Designing a minibinder against a Peribacillus C1q domain-containing protein

The target is a C1q domain-containing protein from Peribacillus, possibly a single domain of it: MPQTNSAFSAATQGSTVLQPLAGTLPLAKVFFPNELLDLENEYDPSTSTFTAKNSGVYLFITSLNFSPDPTGVPYQVRVQIQVNGSSVGTDDEFTRGDSGDFTLVSAKVNLNAGDTVEVFASSTTPGVLLPGKATRFEGARFPSPTA

The starting binder, our first template: GKRRIIIEIDEEKLEKHKDNEDPLKVALSMLMNAIDDGDVDRAIKAAEKIQDQNEELLDEYGVKIVVQ

All structures and outcomes here are computed rather than measured, and every verdict on binding comes from a predicted score for the interface.

1. Pro23Glu/Ala27Leu is predicted to bind far more weakly, and the template stays. Binder Pro23 lies against target Ala140 and Phe142, while Ala27 just grazes target Leu59 and Ile61. The variant has no reliable pose, so its contacts cannot be read, though a charge may sit poorly on such a nonpolar patch.

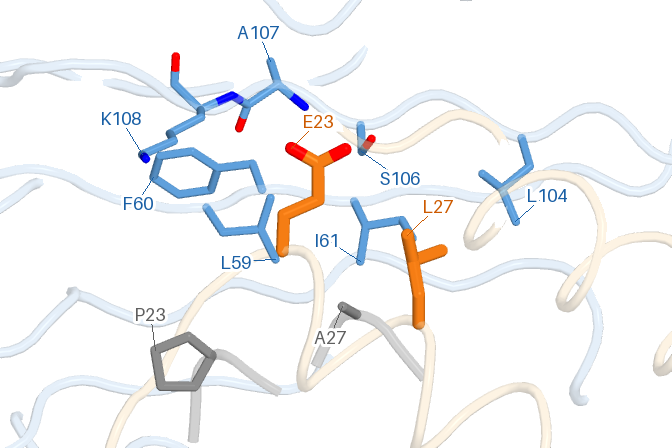
Pro23Glu/Ala27Leu overlaid on the template's pose near target Leu59, Ile61 and Leu104, with old side chains gray, new ones orange and target residues blue. In every panel, a dashed line is a polar contact in that particular model; the text goes by what most predictions agree on, which may be fewer bonds.

2. Asp22Met/Ile50Leu is expected to hurt and is dropped. Met22 touches target Ala7 as the aspartate does, and Leu50 keeps target Leu104 while also reaching Ile61. These contacts do not explain the decline.

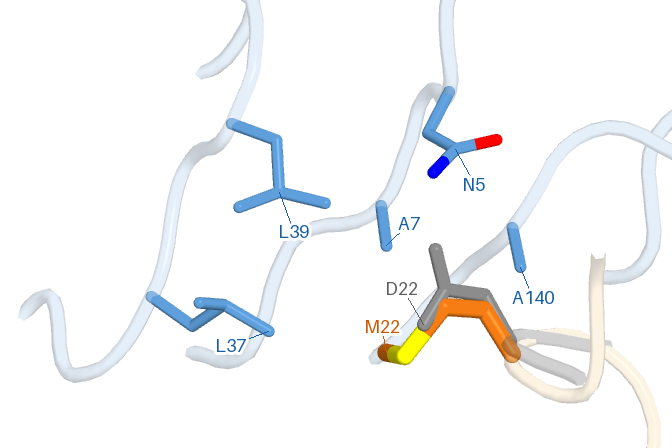
Asp22Met beside target Asn5, Ala7 and Leu39.

3. With Ala27Val/Met30Gln, predicted affinity rises, giving a new template. Met30 spreads across a mixed surface that includes target Ile61, Ser63, Leu104 and Glu138. Gln30 instead hydrogen-bonds to Ser63, Glu138 and the Ile61 backbone, while Val27 only brushes target Leu59. An amide plausibly suits these polar groups better than methionine, although the substitutions are not tested separately.

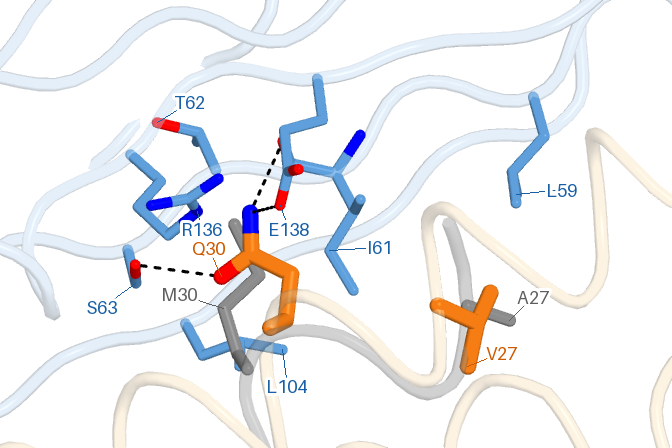
Ala27Val/Met30Gln with target Leu59, Ile61, Ser63 and Glu138.

4. Asp22Leu/Ser29Asp is superior by the score and is carried forward. Leu22 adds target Asn5 to the existing Ala7 contact. Ser29 hydrogen-bonds to target Arg136 and Glu138, whereas Asp29 forms a salt bridge with the arginine at the price of lying near the like-charged glutamate. The wider contact, the charge pair or both may account for the gain.

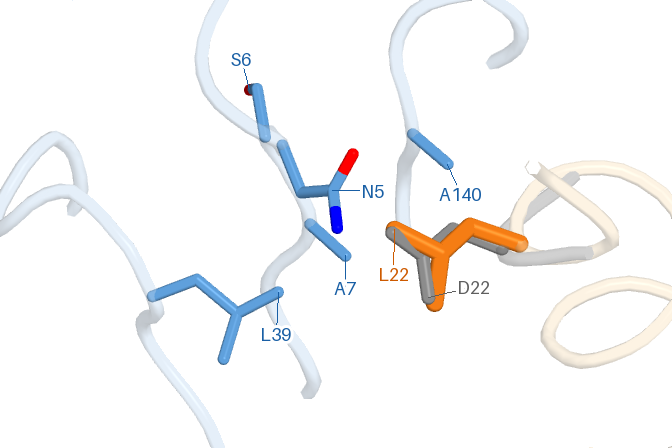
Asp22Leu near target Asn5, Ser6 and Ala7.

5. Asp37Met/Lys49Asn is a much poorer predicted binder, so the template holds. Met37 adds target Phe102 to its contact with Ala134. Binder Lys49, however, forms salt bridges with target Asp91 and Glu93 and rests on Leu104, and the short, neutral asparagine keeps only a faint touch on Glu93. Losing those charge pairs is the likelier cause.

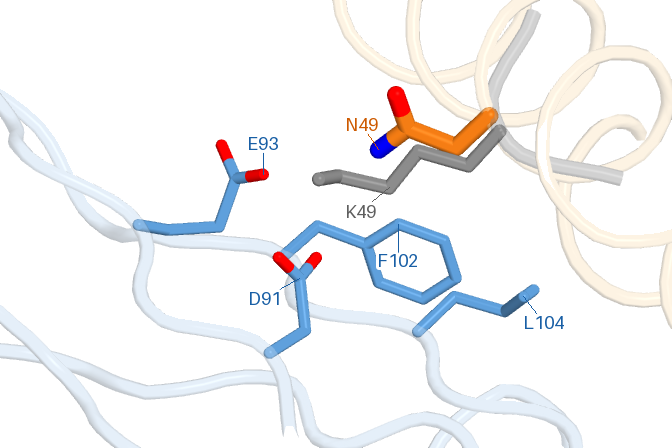
Lys49Asn facing target Asp91, Glu93 and Leu104.

6. Val27Leu/Arg42His is predicted to bind more tightly and becomes the template. Leu27 stays against target Leu59. His42 gives up the arginine's hydrogen bond to target Asn65 but remains on Phe102, and binder Ile50 now reaches target Ile61. A snugger nonpolar fit may be responsible. Leu27 also appears in trial 1, which casts suspicion there on Pro23Glu, albeit in a different background.

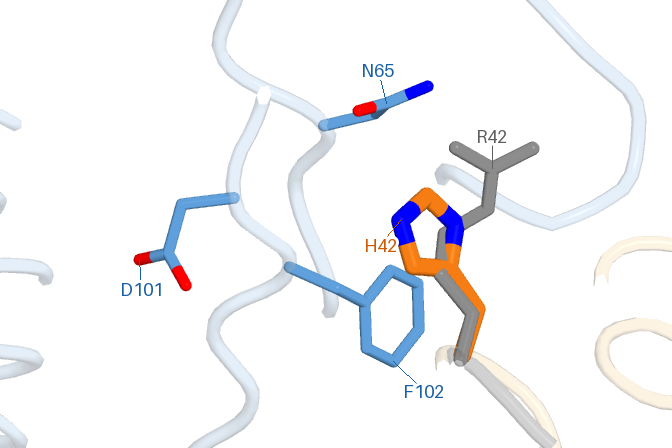
Arg42His beside target Asn65, Asp101 and Phe102.

7. Glu21Leu/Asp39Lys is expected to hurt badly and is set aside. Neither binder position has a lasting contact with the target in the template, yet the variant cannot be placed with confidence. The contacts offer no explanation.

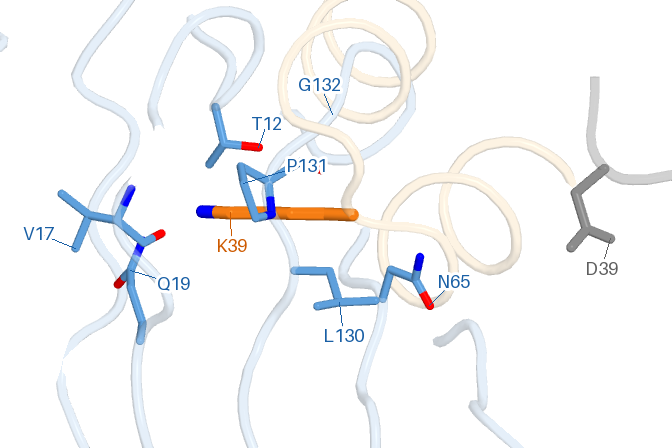
Asp39Lys overlaid on the template's pose, with target Asn65, Pro131 and Gly132 among the residues drawn.

8. Lys16Ala/Asp39Lys leaves predicted affinity about level, and the template is unchanged. Neither position engages the target steadily, before or after. Since Lys39 is tolerated here, Glu21Leu, alone or in combination, becomes the suspect in trial 7.

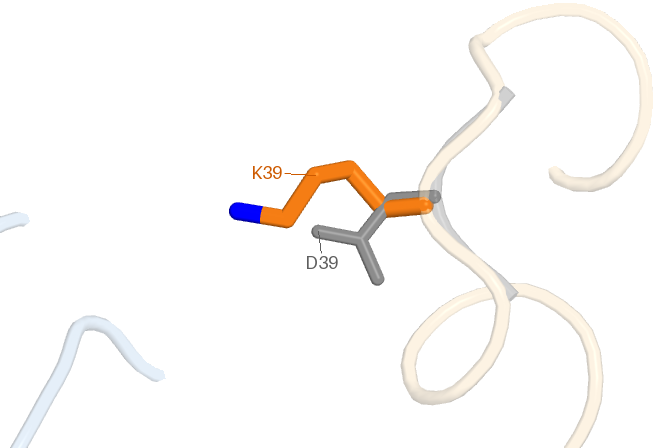
Asp39Lys, with no target residue near enough to draw.

9. Asn20Ile/Leu27Met/Ala34Glu is inferior by the score and is not kept. Ile20 and Met27 preserve the contacts with target Pro143 and Leu59, respectively. Ala34 hardly reaches target Phe102 and Ala134; Glu34 meets both and hydrogen-bonds to Ser63, while binder Gln30 loses its bond to target Glu138. A carboxylate between nonpolar side chains may cost more than its hydrogen bond repays.

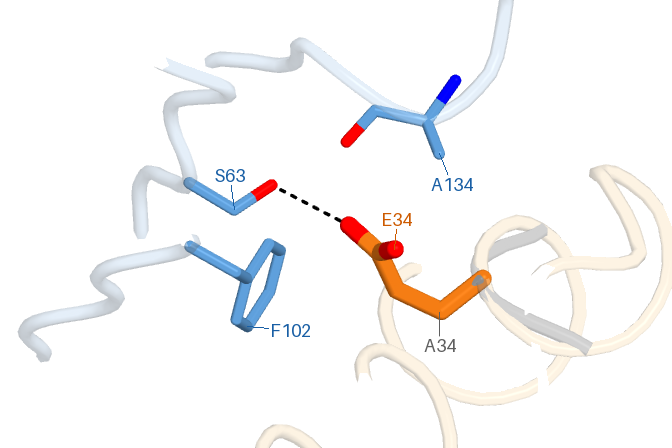
Ala34Glu among target Ser63, Phe102 and Ala134.

10. Lys25Glu/Ala34Val/Asp52Glu is a better predicted binder and takes over as the template. Positions 25 and 52 make no persistent contact with the target in either form. Val34 settles against target Phe102 and Ala134, filling space that alanine leaves open without bringing a charge. It is the most direct explanation, though the other substitutions could contribute. Elsewhere, binder Leu27 gains target Ile61 and binder Asp37 bonds to the target's Lys133 backbone.

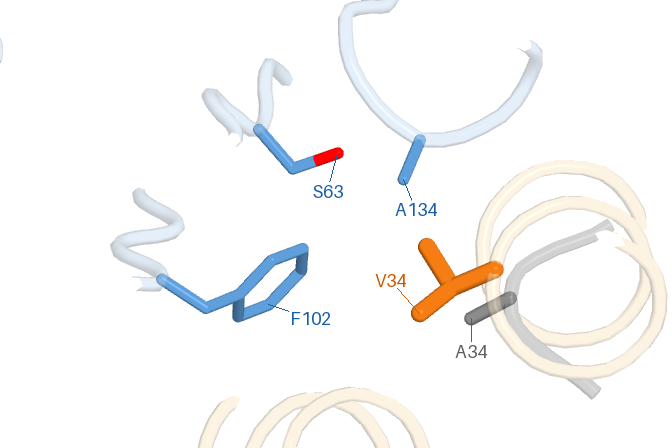
Ala34Val with target Ser63, Phe102 and Ala134.

11. Predicted affinity falls with Gln30Pro/His42Arg, and the template remains. Pro30 still touches target Ile61 and Arg136 but cannot make glutamine's hydrogen bond to Ser63, and proline tends to strain a helix. Arg42 regains contact with target Asn65 alongside Phe102, but it also reverses part of trial 6, so either substitution could be costly.

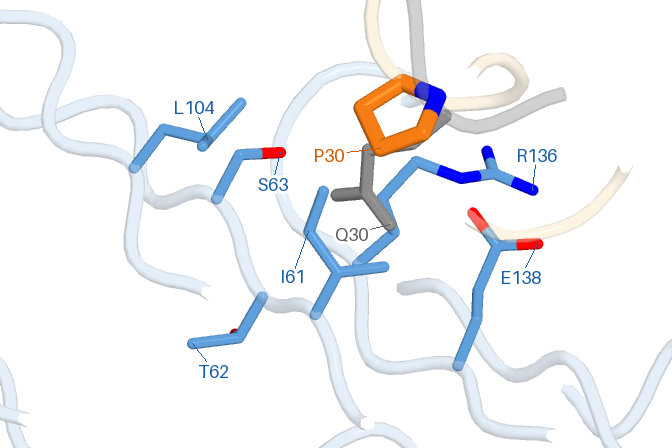
Gln30Pro near target Ile61, Ser63 and Arg136.

12. Leu22Arg/Ile50Lys/Gln53Met is far inferior by the score and is discarded. In the template, Leu22 meets target Asn5 and Ala7, Ile50 sits on Ile61 and Leu104, and Gln53 hydrogen-bonds to Ser106 and the strand's backbone. No dependable pose emerges for the variant. Putting charges at nonpolar contacts and removing the amide could each do damage.

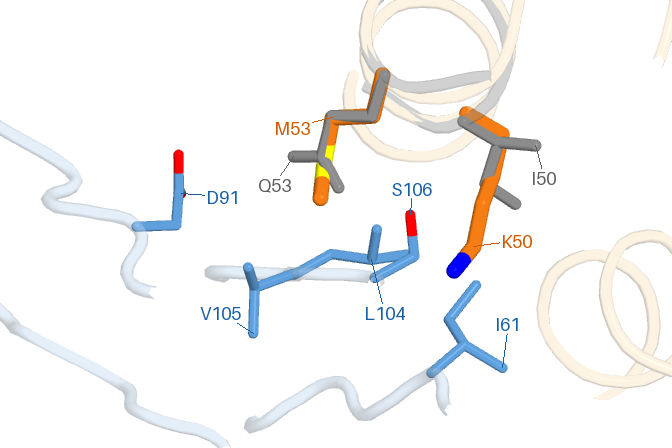
Ile50Lys/Gln53Met overlaid on the template's pose by target Ile61, Leu104 and Ser106.

13. Pro23Val/Gln30Lys is predicted to bind much more weakly, leaving the template in place. Val23 extends from target Phe142 to Leu59 and Ala140. Lys30 keeps a hydrogen bond to target Ser63 and pairs with Glu138, but it brings positive charge close to Arg136, and binder Asp29 loses its salt bridge to that arginine. The disturbed charge network may outweigh the added contacts, and losing proline may matter too.

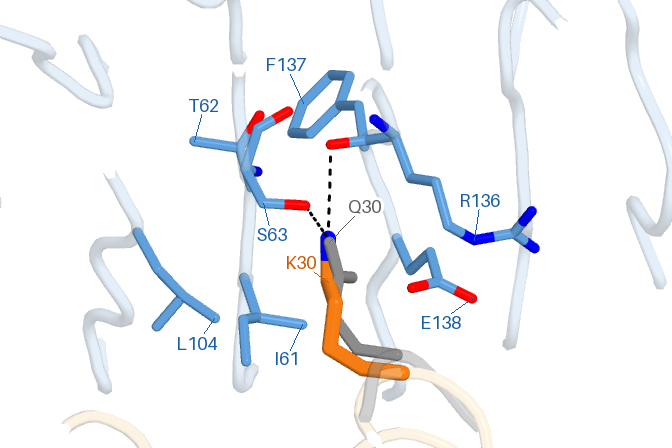
Gln30Lys among target Ser63, Arg136 and Glu138.

14. Leu27Gly/Asp36Glu is a poorer predicted binder and is passed over. Glu36 retains the salt bridge to target Lys133, though it no longer nestles against that residue. Gly27 abandons leucine's contacts with target Leu59 and Ile61. Uncovering this hydrophobic patch, with a residue that also loosens helices, probably explains more of the drop.

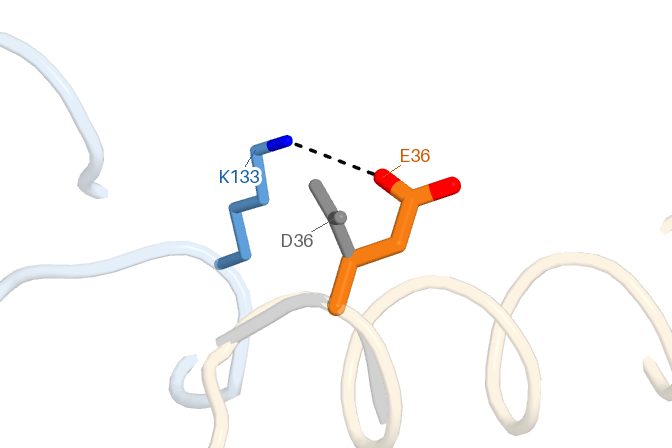
Asp36Glu next to target Lys133.

15. Asp29Glu/Lys49Gln is expected to hurt greatly, and the template stands. Glu29 reproduces the aspartate's contacts with target Arg136 and Glu138. Gln49 still rests on target Leu104 and hydrogen-bonds to Asp91, but the salt bridges to Asp91 and Glu93 are gone. Together with trial 5, this suggests that the site needs a positive charge as well as reach.

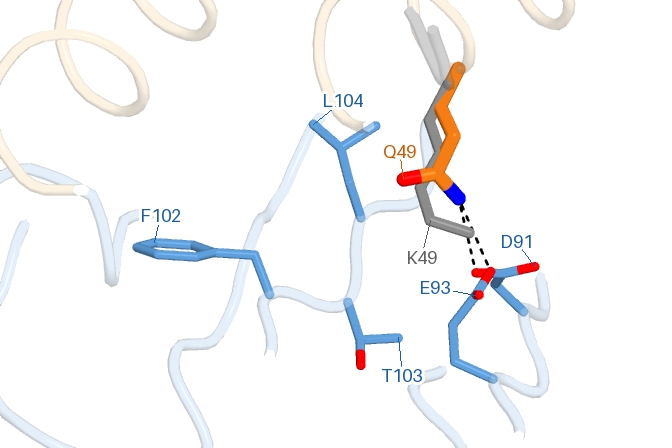
Lys49Gln facing target Asp91, Glu93 and Leu104.

16. Under Lys49Ser/Ile50Glu, predicted affinity falls steeply, so neither substitution is adopted. The variant's placement is too uncertain to show contacts. Serine cannot replace lysine's salt bridges to target Asp91 and Glu93, and glutamate would put a charge where isoleucine covers target Ile61 and Leu104. Both are plausible liabilities.

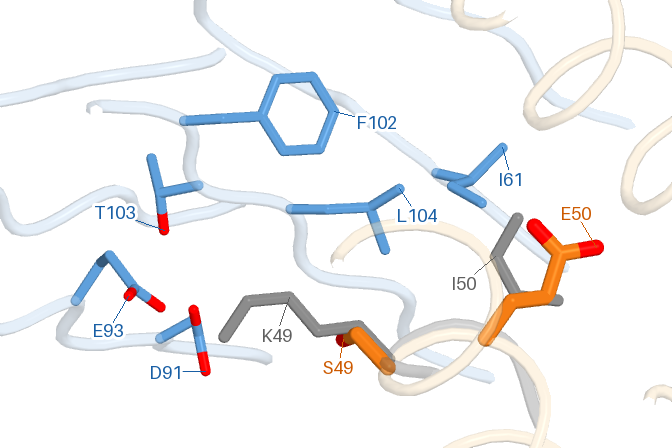
Lys49Ser/Ile50Glu overlaid on the template's pose near target Ile61, Asp91, Glu93 and Leu104.

17. His42Phe/Asn54Phe is inferior by the score, and the template is retained. Phe42 touches target Asn65 and Asp101 as well as Phe102. Phe54 lies against target Leu59 and Ser106 but lacks asparagine's hydrogen bond to the serine, and binder Gln53 loses its bond to the target's Leu104 backbone. Bulky rings appear to be a poor exchange for these polar links.

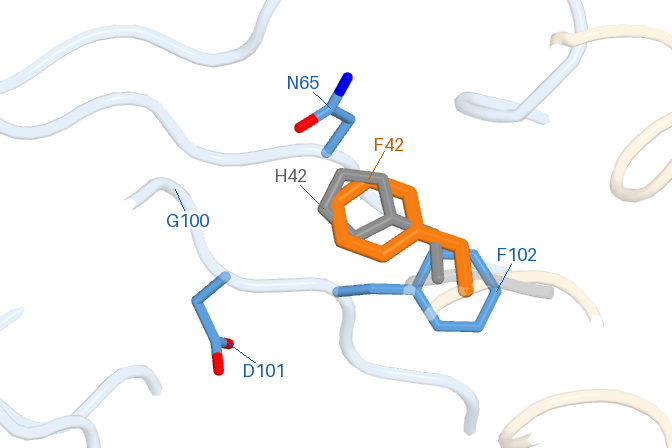
His42Phe beside target Asn65, Asp101 and Phe102.

The best design overall comes from trial 10. It is far superior to the start by the score, and its interface is predicted with confidence. It carries Asp22Leu/Lys25Glu/Ala27Leu/Ser29Asp/Met30Gln/Ala34Val/Arg42His/Asp52Glu.

Its sequence is: GKRRIIIEIDEEKLEKHKDNELPLEVLLDQLMNVIDDGDVDHAIKAAEKIQEQNEELLDEYGVKIVVQ

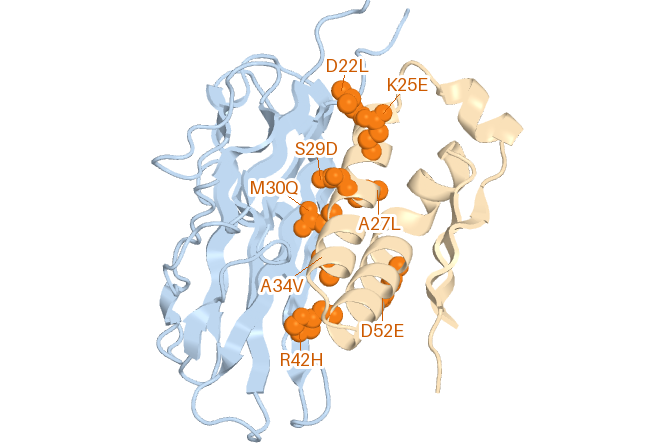
The final complex, with the target pale blue, the binder pale orange and side chains that differ from the start shown as orange spheres.

What does this target want? The predictions favor a binder whose second and third helices cover the nonpolar patches of its strands and match the polar groups around them. Since substitutions are always tested in groups, individual preferences remain inferences.

The favored nonpolar contacts are binder Leu27 on target Leu59 and Ile61, Ile50 on Ile61 and Leu104, and Val34 on Phe102 and Ala134. Binder Leu22 and Pro23 cover target Ala7 and Phe142, respectively, and His42 suits target Phe102.

The most consistent charge preference is binder Lys49 opposite target Asp91 and Glu93, as every variant that neutralizes it is a far poorer predicted binder. The best design also pairs binder Lys45 with target Glu93, Asp29 with Arg136, and Asp36 with Lys133. Neutral amides supply hydrogen bonds, from binder Gln30 to target Ser63 and from Gln53 and Asn54 to target Ser106.

The predictions argue against charges at binder positions 23, 34 and 50, glycine at 27, proline or lysine at 30, and replacing the amides at 53 and 54 with hydrophobic side chains. Extra contacts alone are a poor guide, since several variants gain them and still fall in predicted affinity.